The target was the polymerase nucleotidyl transferase domain-containing protein from Archaeoglobales.

Target sequence, possibly one domain of the protein: MSFDVFIETAREERKYFENYRHYAKIIKKLAKKMLEDAEVYVFGSVVEGRHTPANDIDILIVSKHVPKRNEDRAKIVGQILKDIDVFAPFEIHLATPELFEIYRKFAKKMEKV

Starting minibinder sequence: SELEMRVALAIQALRDISKNSPSQRDRELAASFLDQVGRSDSKDDIYYIANSATLKSPAVKRRHAELVRAQ

Computed backbone of the complex, before any changes:
Amino acid sequence: MSFDVFIETAREERKYFENYRHYAKIIKKLAKKMLEDAEVYVFGSVVEGRHTPANDIDILIVSKHVPKRNEDRAKIVGQILKDIDVFAPFEIHLATPELFEIYRKFAKKMEKV
Amino acid sequence: SELEMRVALAIQALRDISKNSPSQRDRELAASFLDQVGRSDSKDDIYYIANSATLKSPAVKRRHAELVRAQ
């Protein structure tokens, strides 16, 4: 059984969940190096107070200059993750202002970084 | 480097799950991520794919953690 591995992974991830605002500020700084107009929000279970070891930390990066091609979006996200931890539990979404309005309508709670 | 080793182990976790998981959904999802890796043209793409695979597949996440621990 992988119970020991599950527990150790959850312990290693605890710092990210407990300090998600700190890491979100770092993500914002990294995002602005590639997308100067970037604004960053946190949403999902962590801001709603429902997070568990199986959850993710949802990060939304909003910019007018988000690339249209998925491959170009992936490179932006990969570069940010490389400078933090590729296997940290951040799910990073890129959105144009138009897509951001959709997120605002469906997210229960968003924290601006 | 440690990052490169962890990424290689994530790709191995994808291979292991694509071949050995009893769940067809898990096997198909892992195969889809492996296909994305095969089409990748940069390390940054691979970092994104590895992150996504461990976020979207609990099976891959667990197997990856097992492989990392075994080092």

All structures and binding outcomes here were computed predictions, with no affinity measurements behind them.

The first mutant changed binder Leu55 to Tyr, in helix 3, and was far less likely to bind, by the model. Leucine had rested against target Asp56, Pro89 and Glu91, whereas with tyrosine the binder could not be placed reliably. The aromatic ring was probably too bulky for that space. The starting design remained the reference, the best design so far and the basis for each new mutant.

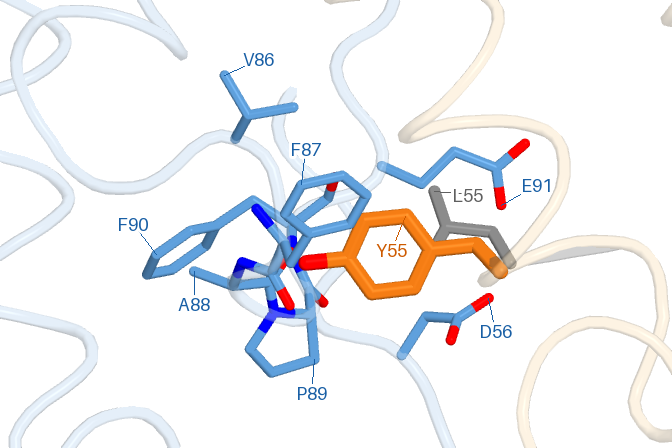
Binder Leu55 to Tyr, overlaid on the reference pose near target Asp56, Pro89 and Glu91, with the old side chain gray, the new one orange and target residues blue. Here and below, any dashes link polar atoms that lie close in one sampled model; the text follows the consensus of the predictions, so the two can differ.

Binder Asp45 to Glu, also in helix 3, was strongly favored by the calculation. Aspartate had lain against target Lys75, while glutamate, one carbon longer, met target Glu71. Nearby, binder Asp41 lost its salt bridge to target Lys75, binder Ser42 came against that lysine, and binder Asp44 gained a salt bridge to target Lys82. Farther off, binder Arg69 picked up target Val5. Since two glutamates offer no charge attraction, the benefit may have come from these surrounding adjustments. Glu45 was carried forward.

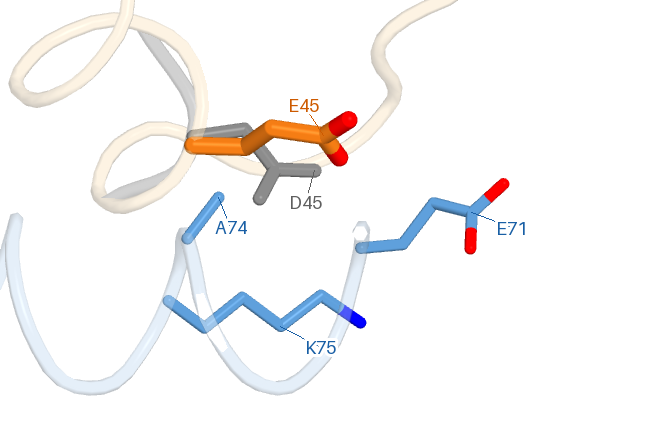
Binder Asp45 to Glu, with target Glu71, Ala74 and Lys75.

In helix 4, binder Arg62 to Tyr was predicted to improve binding. Arginine had touched only target Met1; tyrosine kept that contact and added target Phe6 and Thr9. An aromatic ring plausibly suited this largely nonpolar patch better than a flexible, charged side chain. The mutant became the reference.

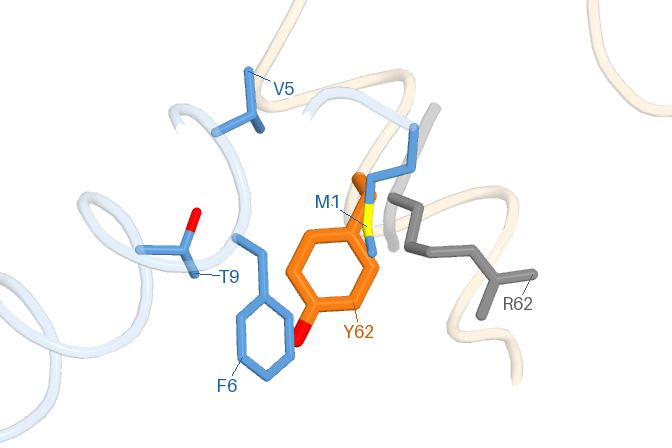
Binder Arg62 to Tyr, with target Met1, Val5, Phe6 and Thr9.

One turn along that helix, binder Glu66 to Ile was predicted to be harmless, with no clear gain. Both side chains leaned on target Val5, so the more hydrophobic residue found no additional partner. The reference kept Glu66.

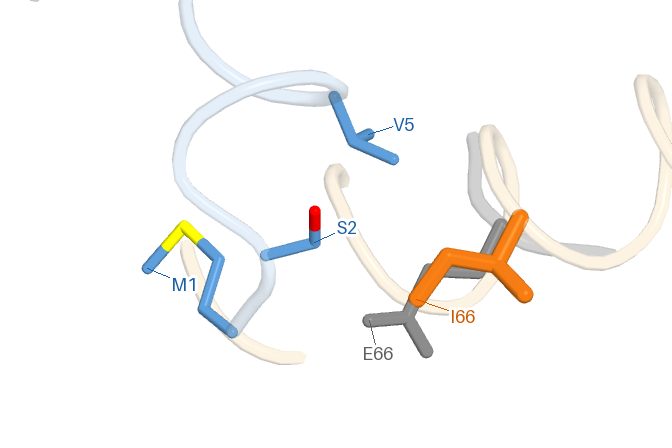
Binder Glu66 to Ile, with target Met1, Ser2 and Val5.

The next mutant combined binder Arg6 to Ile, in helix 1, with Glu66 to Val, and was far inferior by the score. No dependable complex emerged. In the reference, Arg6 had formed a salt bridge with target Asp85 and lain against target Phe87, while Glu66 had touched target Val5. Isoleucine could not supply the charge pair, and valine is a poor helix former, so either mutation could have contributed. Neither was kept.

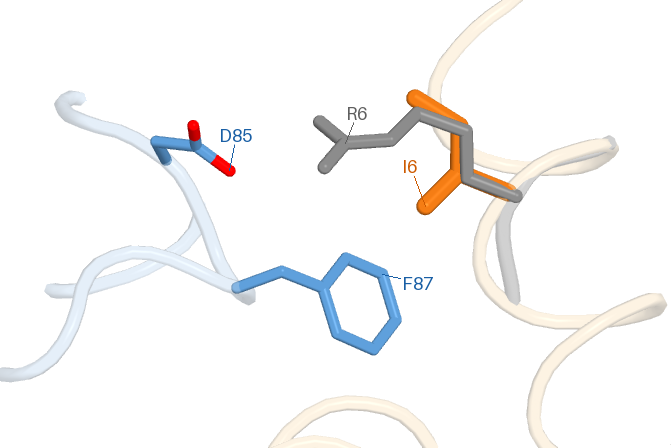
Binder Arg6 to Ile, overlaid on the reference pose near target Asp85 and Phe87.

Together, binder Ala10 to Thr, in helix 1, and Tyr62 to His were predicted to impair binding severely. The model gave no trustworthy arrangement of the two chains. Ala10 had sat against target Phe87, where a larger, polar, branched residue may have fitted badly. Histidine may also have covered target Met1, Phe6 and Thr9 less well than tyrosine had. The two effects could not be separated, and the reference stood.

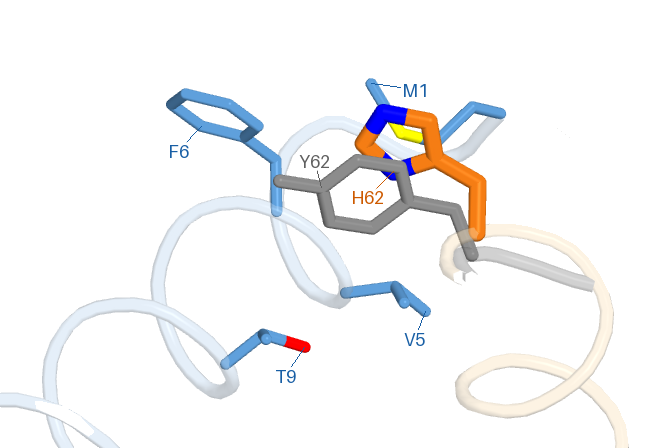
Binder Tyr62 to His, overlaid on the reference pose near target Met1, Val5, Phe6 and Thr9.

Binder Leu55 to Ser was disfavored by the calculation. Serine made a hydrogen bond to target Asp56 but gave up leucine's packing against target Asp56, Pro89 and Glu91. A hydrogen bond must compete with water, and this one apparently did not repay the lost contact surface. Leu55 stayed.

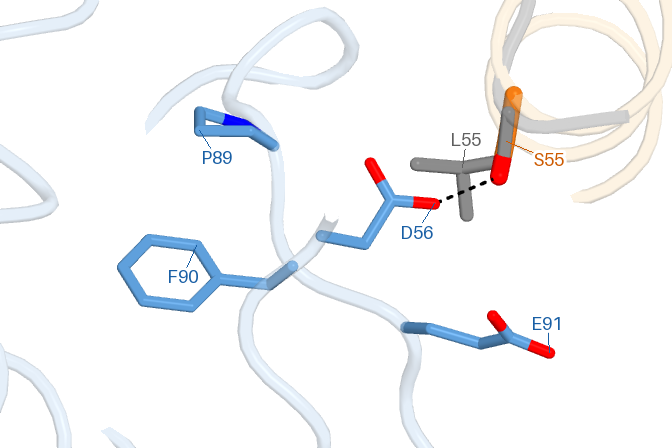
Binder Leu55 to Ser, with target Asp56, Pro89, Phe90 and Glu91.

Changing binder Lys61 to Glu, in helix 4, made the design much less likely to bind, by the model. Lysine had formed a salt bridge with target Glu13. The mutant adopted a different pose, in which Glu61 only grazed target Asn70. Replacing an attractive charge pair with two acids probably destabilized the original arrangement, and the mutation was dropped.

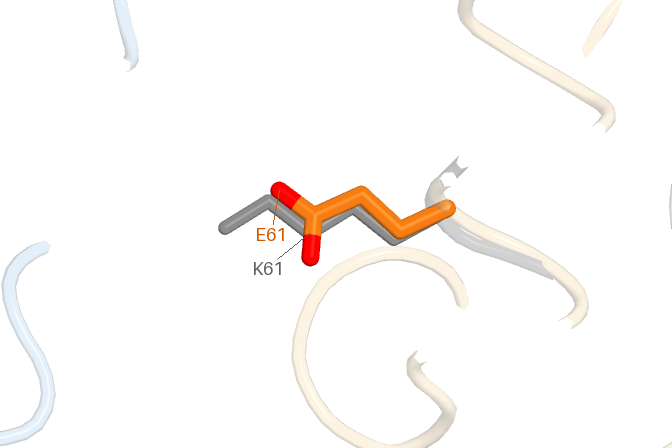
Binder Lys61 to Glu, with the reference binder overlaid on the mutant's pose.

Binder Leu55 to Ile was predicted to be very harmful. The binder again sat differently, with isoleucine against target Glu91 and His93 and no longer against target Asp56 or Pro89. Leucine and isoleucine have the same size and similar hydrophobicity, but isoleucine branches next to the backbone, so shape appeared to matter here. The reference was unchanged.

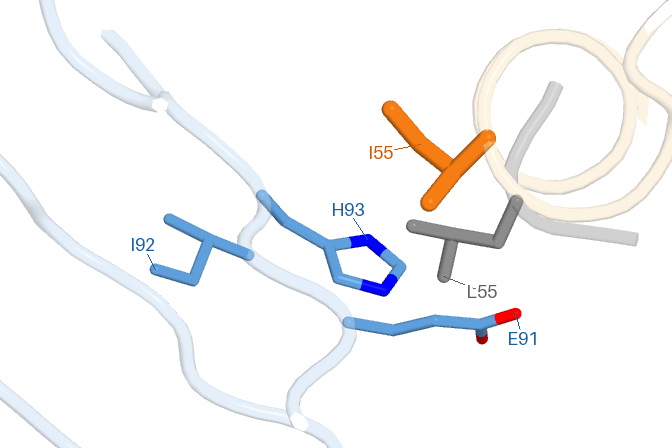
Binder Leu55 to Ile, with the reference binder overlaid on the mutant's pose near target Glu91, Ile92 and His93.

A mutant pairing binder Asp44 to Leu with Leu55 to Asp, both in helix 3, was heavily disfavored by the calculation. Its position on the target was left uncertain. Asp44 had touched target Lys75, hydrogen-bonded to target Gln79 and formed a salt bridge with target Lys82, and leucine could make neither polar interaction. Aspartate at position 55 would have put a negative charge beside target Asp56 and Glu91. Both were plausible liabilities, and neither was retained.

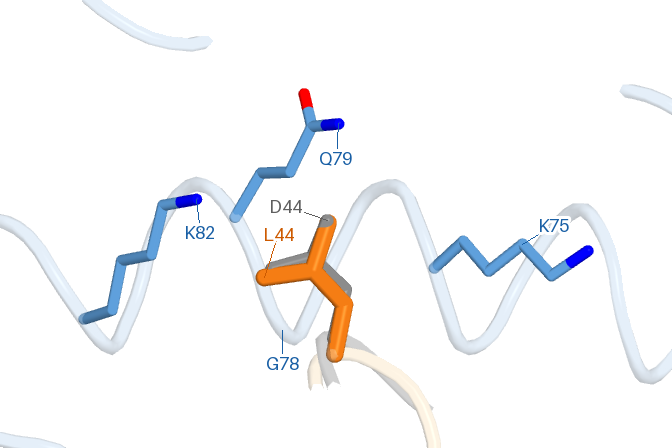
Binder Asp44 to Leu, overlaid on the reference pose near target Lys75, Gly78, Gln79 and Lys82.

Binder Asp44 to Gln with Asn51 to Ile, again in helix 3, was greatly inferior by the score. No reliable binding mode was found. Asn51 had nestled against target Leu81 and Val86 while hydrogen-bonding to the backbone of target Val86, Ala88 and Phe90. An isoleucine side chain could not satisfy those backbone groups, and glutamine at position 44 removed the charge facing target Lys82. The lost hydrogen bonds were a likely cost, though no mutant isolated them. The pair was discarded.

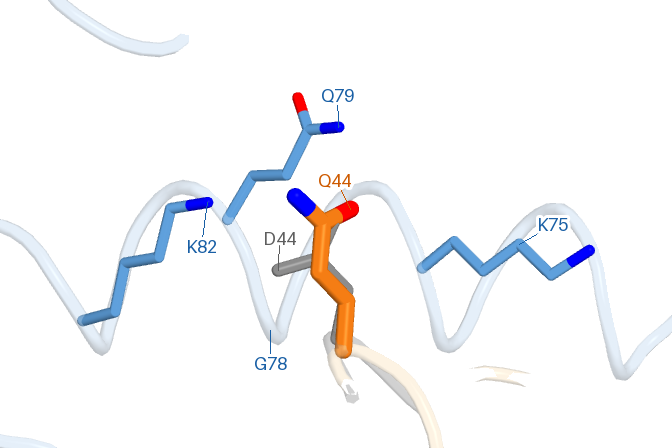
Binder Asp44 to Gln, overlaid on the reference pose near target Lys75, Gly78, Gln79 and Lys82.

With binder Tyr48 to Trp and Ala50 to Leu, both in helix 3, the design was more likely to bind, by the model. Tryptophan kept tyrosine's contacts with target Ala74 and Val77 and extended to target Arg73. Leucine met target Phe87, as alanine had, but offered more nonpolar surface. Binder Glu45 gained a hydrogen bond to target Asn70 and contact with target Ala74. Binder Asp44 now touched target Gly78 but lost its packing against target Gln79 and its salt bridge to target Lys82, and binder Val7 left target Phe87. Fuller hydrophobic packing may have outweighed those losses, although neither mutation could be credited alone. Both entered the reference.

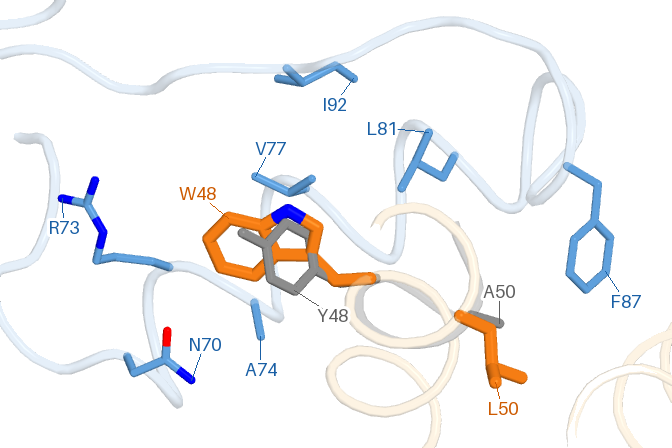
Binder Tyr48 to Trp and Ala50 to Leu, with target residues including Arg73, Ala74, Val77 and Phe87.

Binder Tyr62 to Ile was about level with the reference by the score. Isoleucine held on to target Phe6 but did not reach target Met1 or Thr9. Nonpolar contact with target Phe6, which arginine had lacked, may therefore have been what mattered most at this position. Tyr62 was retained.

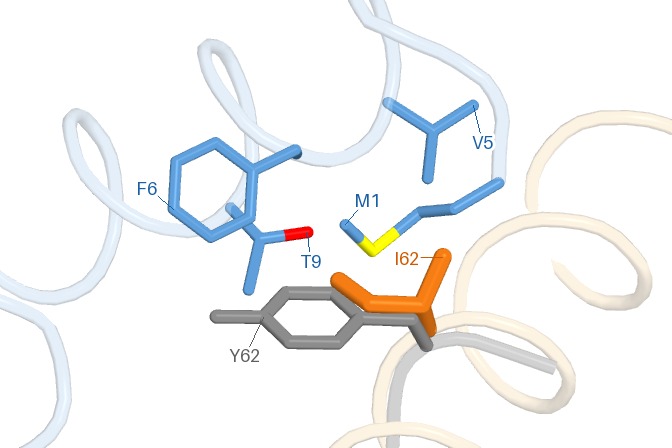
Binder Tyr62 to Ile, with target Met1, Val5, Phe6 and Thr9.

Near the end of helix 4, binder Arg69 to Pro was predicted to impair binding greatly. Arginine had lain along target Glu8 and formed a salt bridge with it, whereas the mutant could not be docked with any certainty. Proline lacks both the charge and the backbone amide hydrogen that a helix uses, so it may have disturbed the local fold as well as the contact. Arg69 remained.

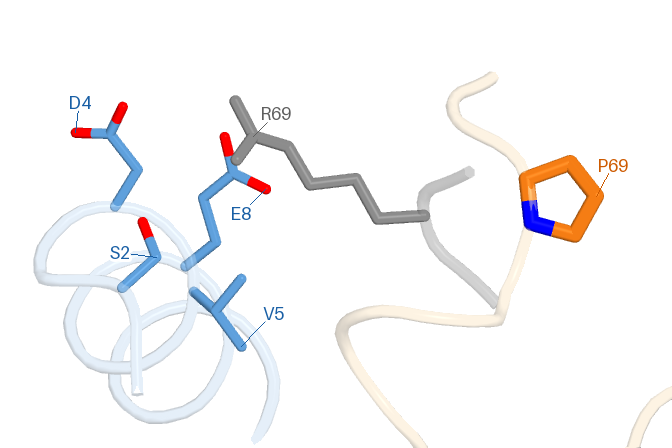
Binder Arg69 to Pro, overlaid on the reference pose near target Ser2, Asp4, Val5 and Glu8.

Binder Tyr62 to Val combined with Glu66 to Phe was strongly disfavored by the calculation. The model did not settle on a credible complex. Valine may have been too short to replace tyrosine against target Met1, Phe6 and Thr9, or phenylalanine too large beside target Val5. Isoleucine had been tolerated at each position separately, and the contacts did not explain the difference. The reference stood.

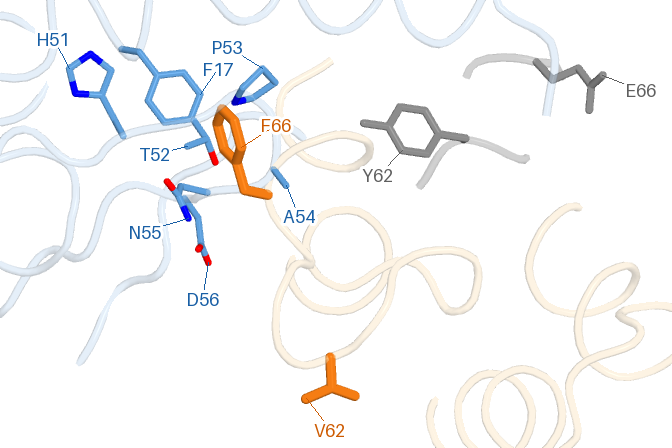
Binder Tyr62 to Val and Glu66 to Phe, overlaid on the reference pose, with target Phe17 and His51 through Asp56.

Binder Leu55 to Phe together with Tyr62 to Arg was predicted to be highly harmful. This mutant also lacked a reliable placement. Arginine at position 62 had earlier reached only target Met1 and been inferior to tyrosine by the score, yet had still allowed a defined complex. Phenylalanine may have added crowding against target Asp56, Pro89 and Glu91, in keeping with the result for tyrosine at position 55, but it was not tested alone. Neither mutation was adopted.

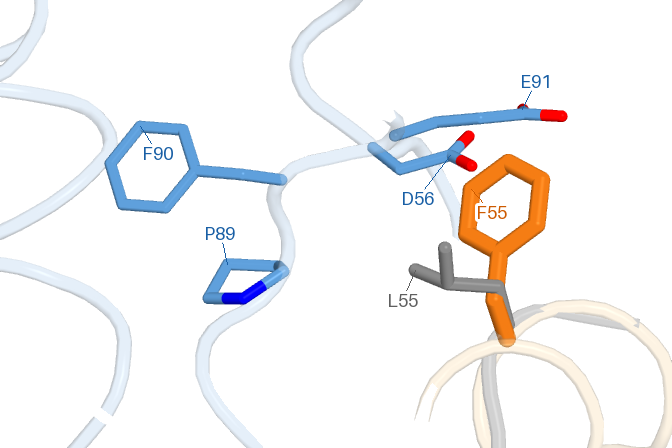
Binder Leu55 to Phe, overlaid on the reference pose near target Asp56, Pro89, Phe90 and Glu91.

The best design overall carried Asp45 to Glu, Tyr48 to Trp, Ala50 to Leu and Arg62 to Tyr. By the model, it was far more likely to bind than the start, and its interface was predicted with confidence.

Final minibinder sequence: SELEMRVALAIQALRDISKNSPSQRDRELAASFLDQVGRSDSKDEIYWILNSATLKSPAVKYRHAELVRAQ

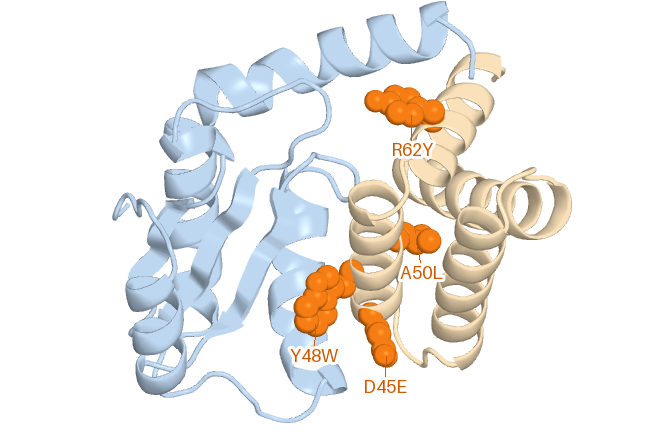
The whole final complex, with the target pale blue, the binder pale orange and the side chains that differ from the start as orange spheres.

Taken together, the predictions favored a binder that gathered around the target loop from Asp85 to Pro89. Binder Arg6, Ala10, Leu50, Thr54 and His64 surrounded target Phe87, binder Leu3 and Tyr47 covered target Val86, and the amide of binder Asn51 hydrogen-bonded to the target backbone. Binder position 55 showed the clearest preference, with leucine favored over a small polar residue, an aromatic ring and even its own isomer. Against the target helix from Asn70 to Lys82, the calculation preferred glutamate to aspartate at binder position 45, and it favored tryptophan at 48 when paired with leucine at 50.

On binder helix 4, the predictions favored tyrosine or isoleucine at position 62, facing target Phe6, and accepted glutamate or isoleucine at 66. The preferred designs kept positive side chains at binder positions 6, 61 and 69, opposite target Asp85, Glu13 and Glu8, respectively. The changes to avoid, by the model, were charge reversal at binder position 61, proline at 69 and the tested replacements of Leu55. Replacements of binder Arg6, Ala10, Asp44 and Asn51 were disfavored only within double mutants, so the case for preserving each of them was less certain.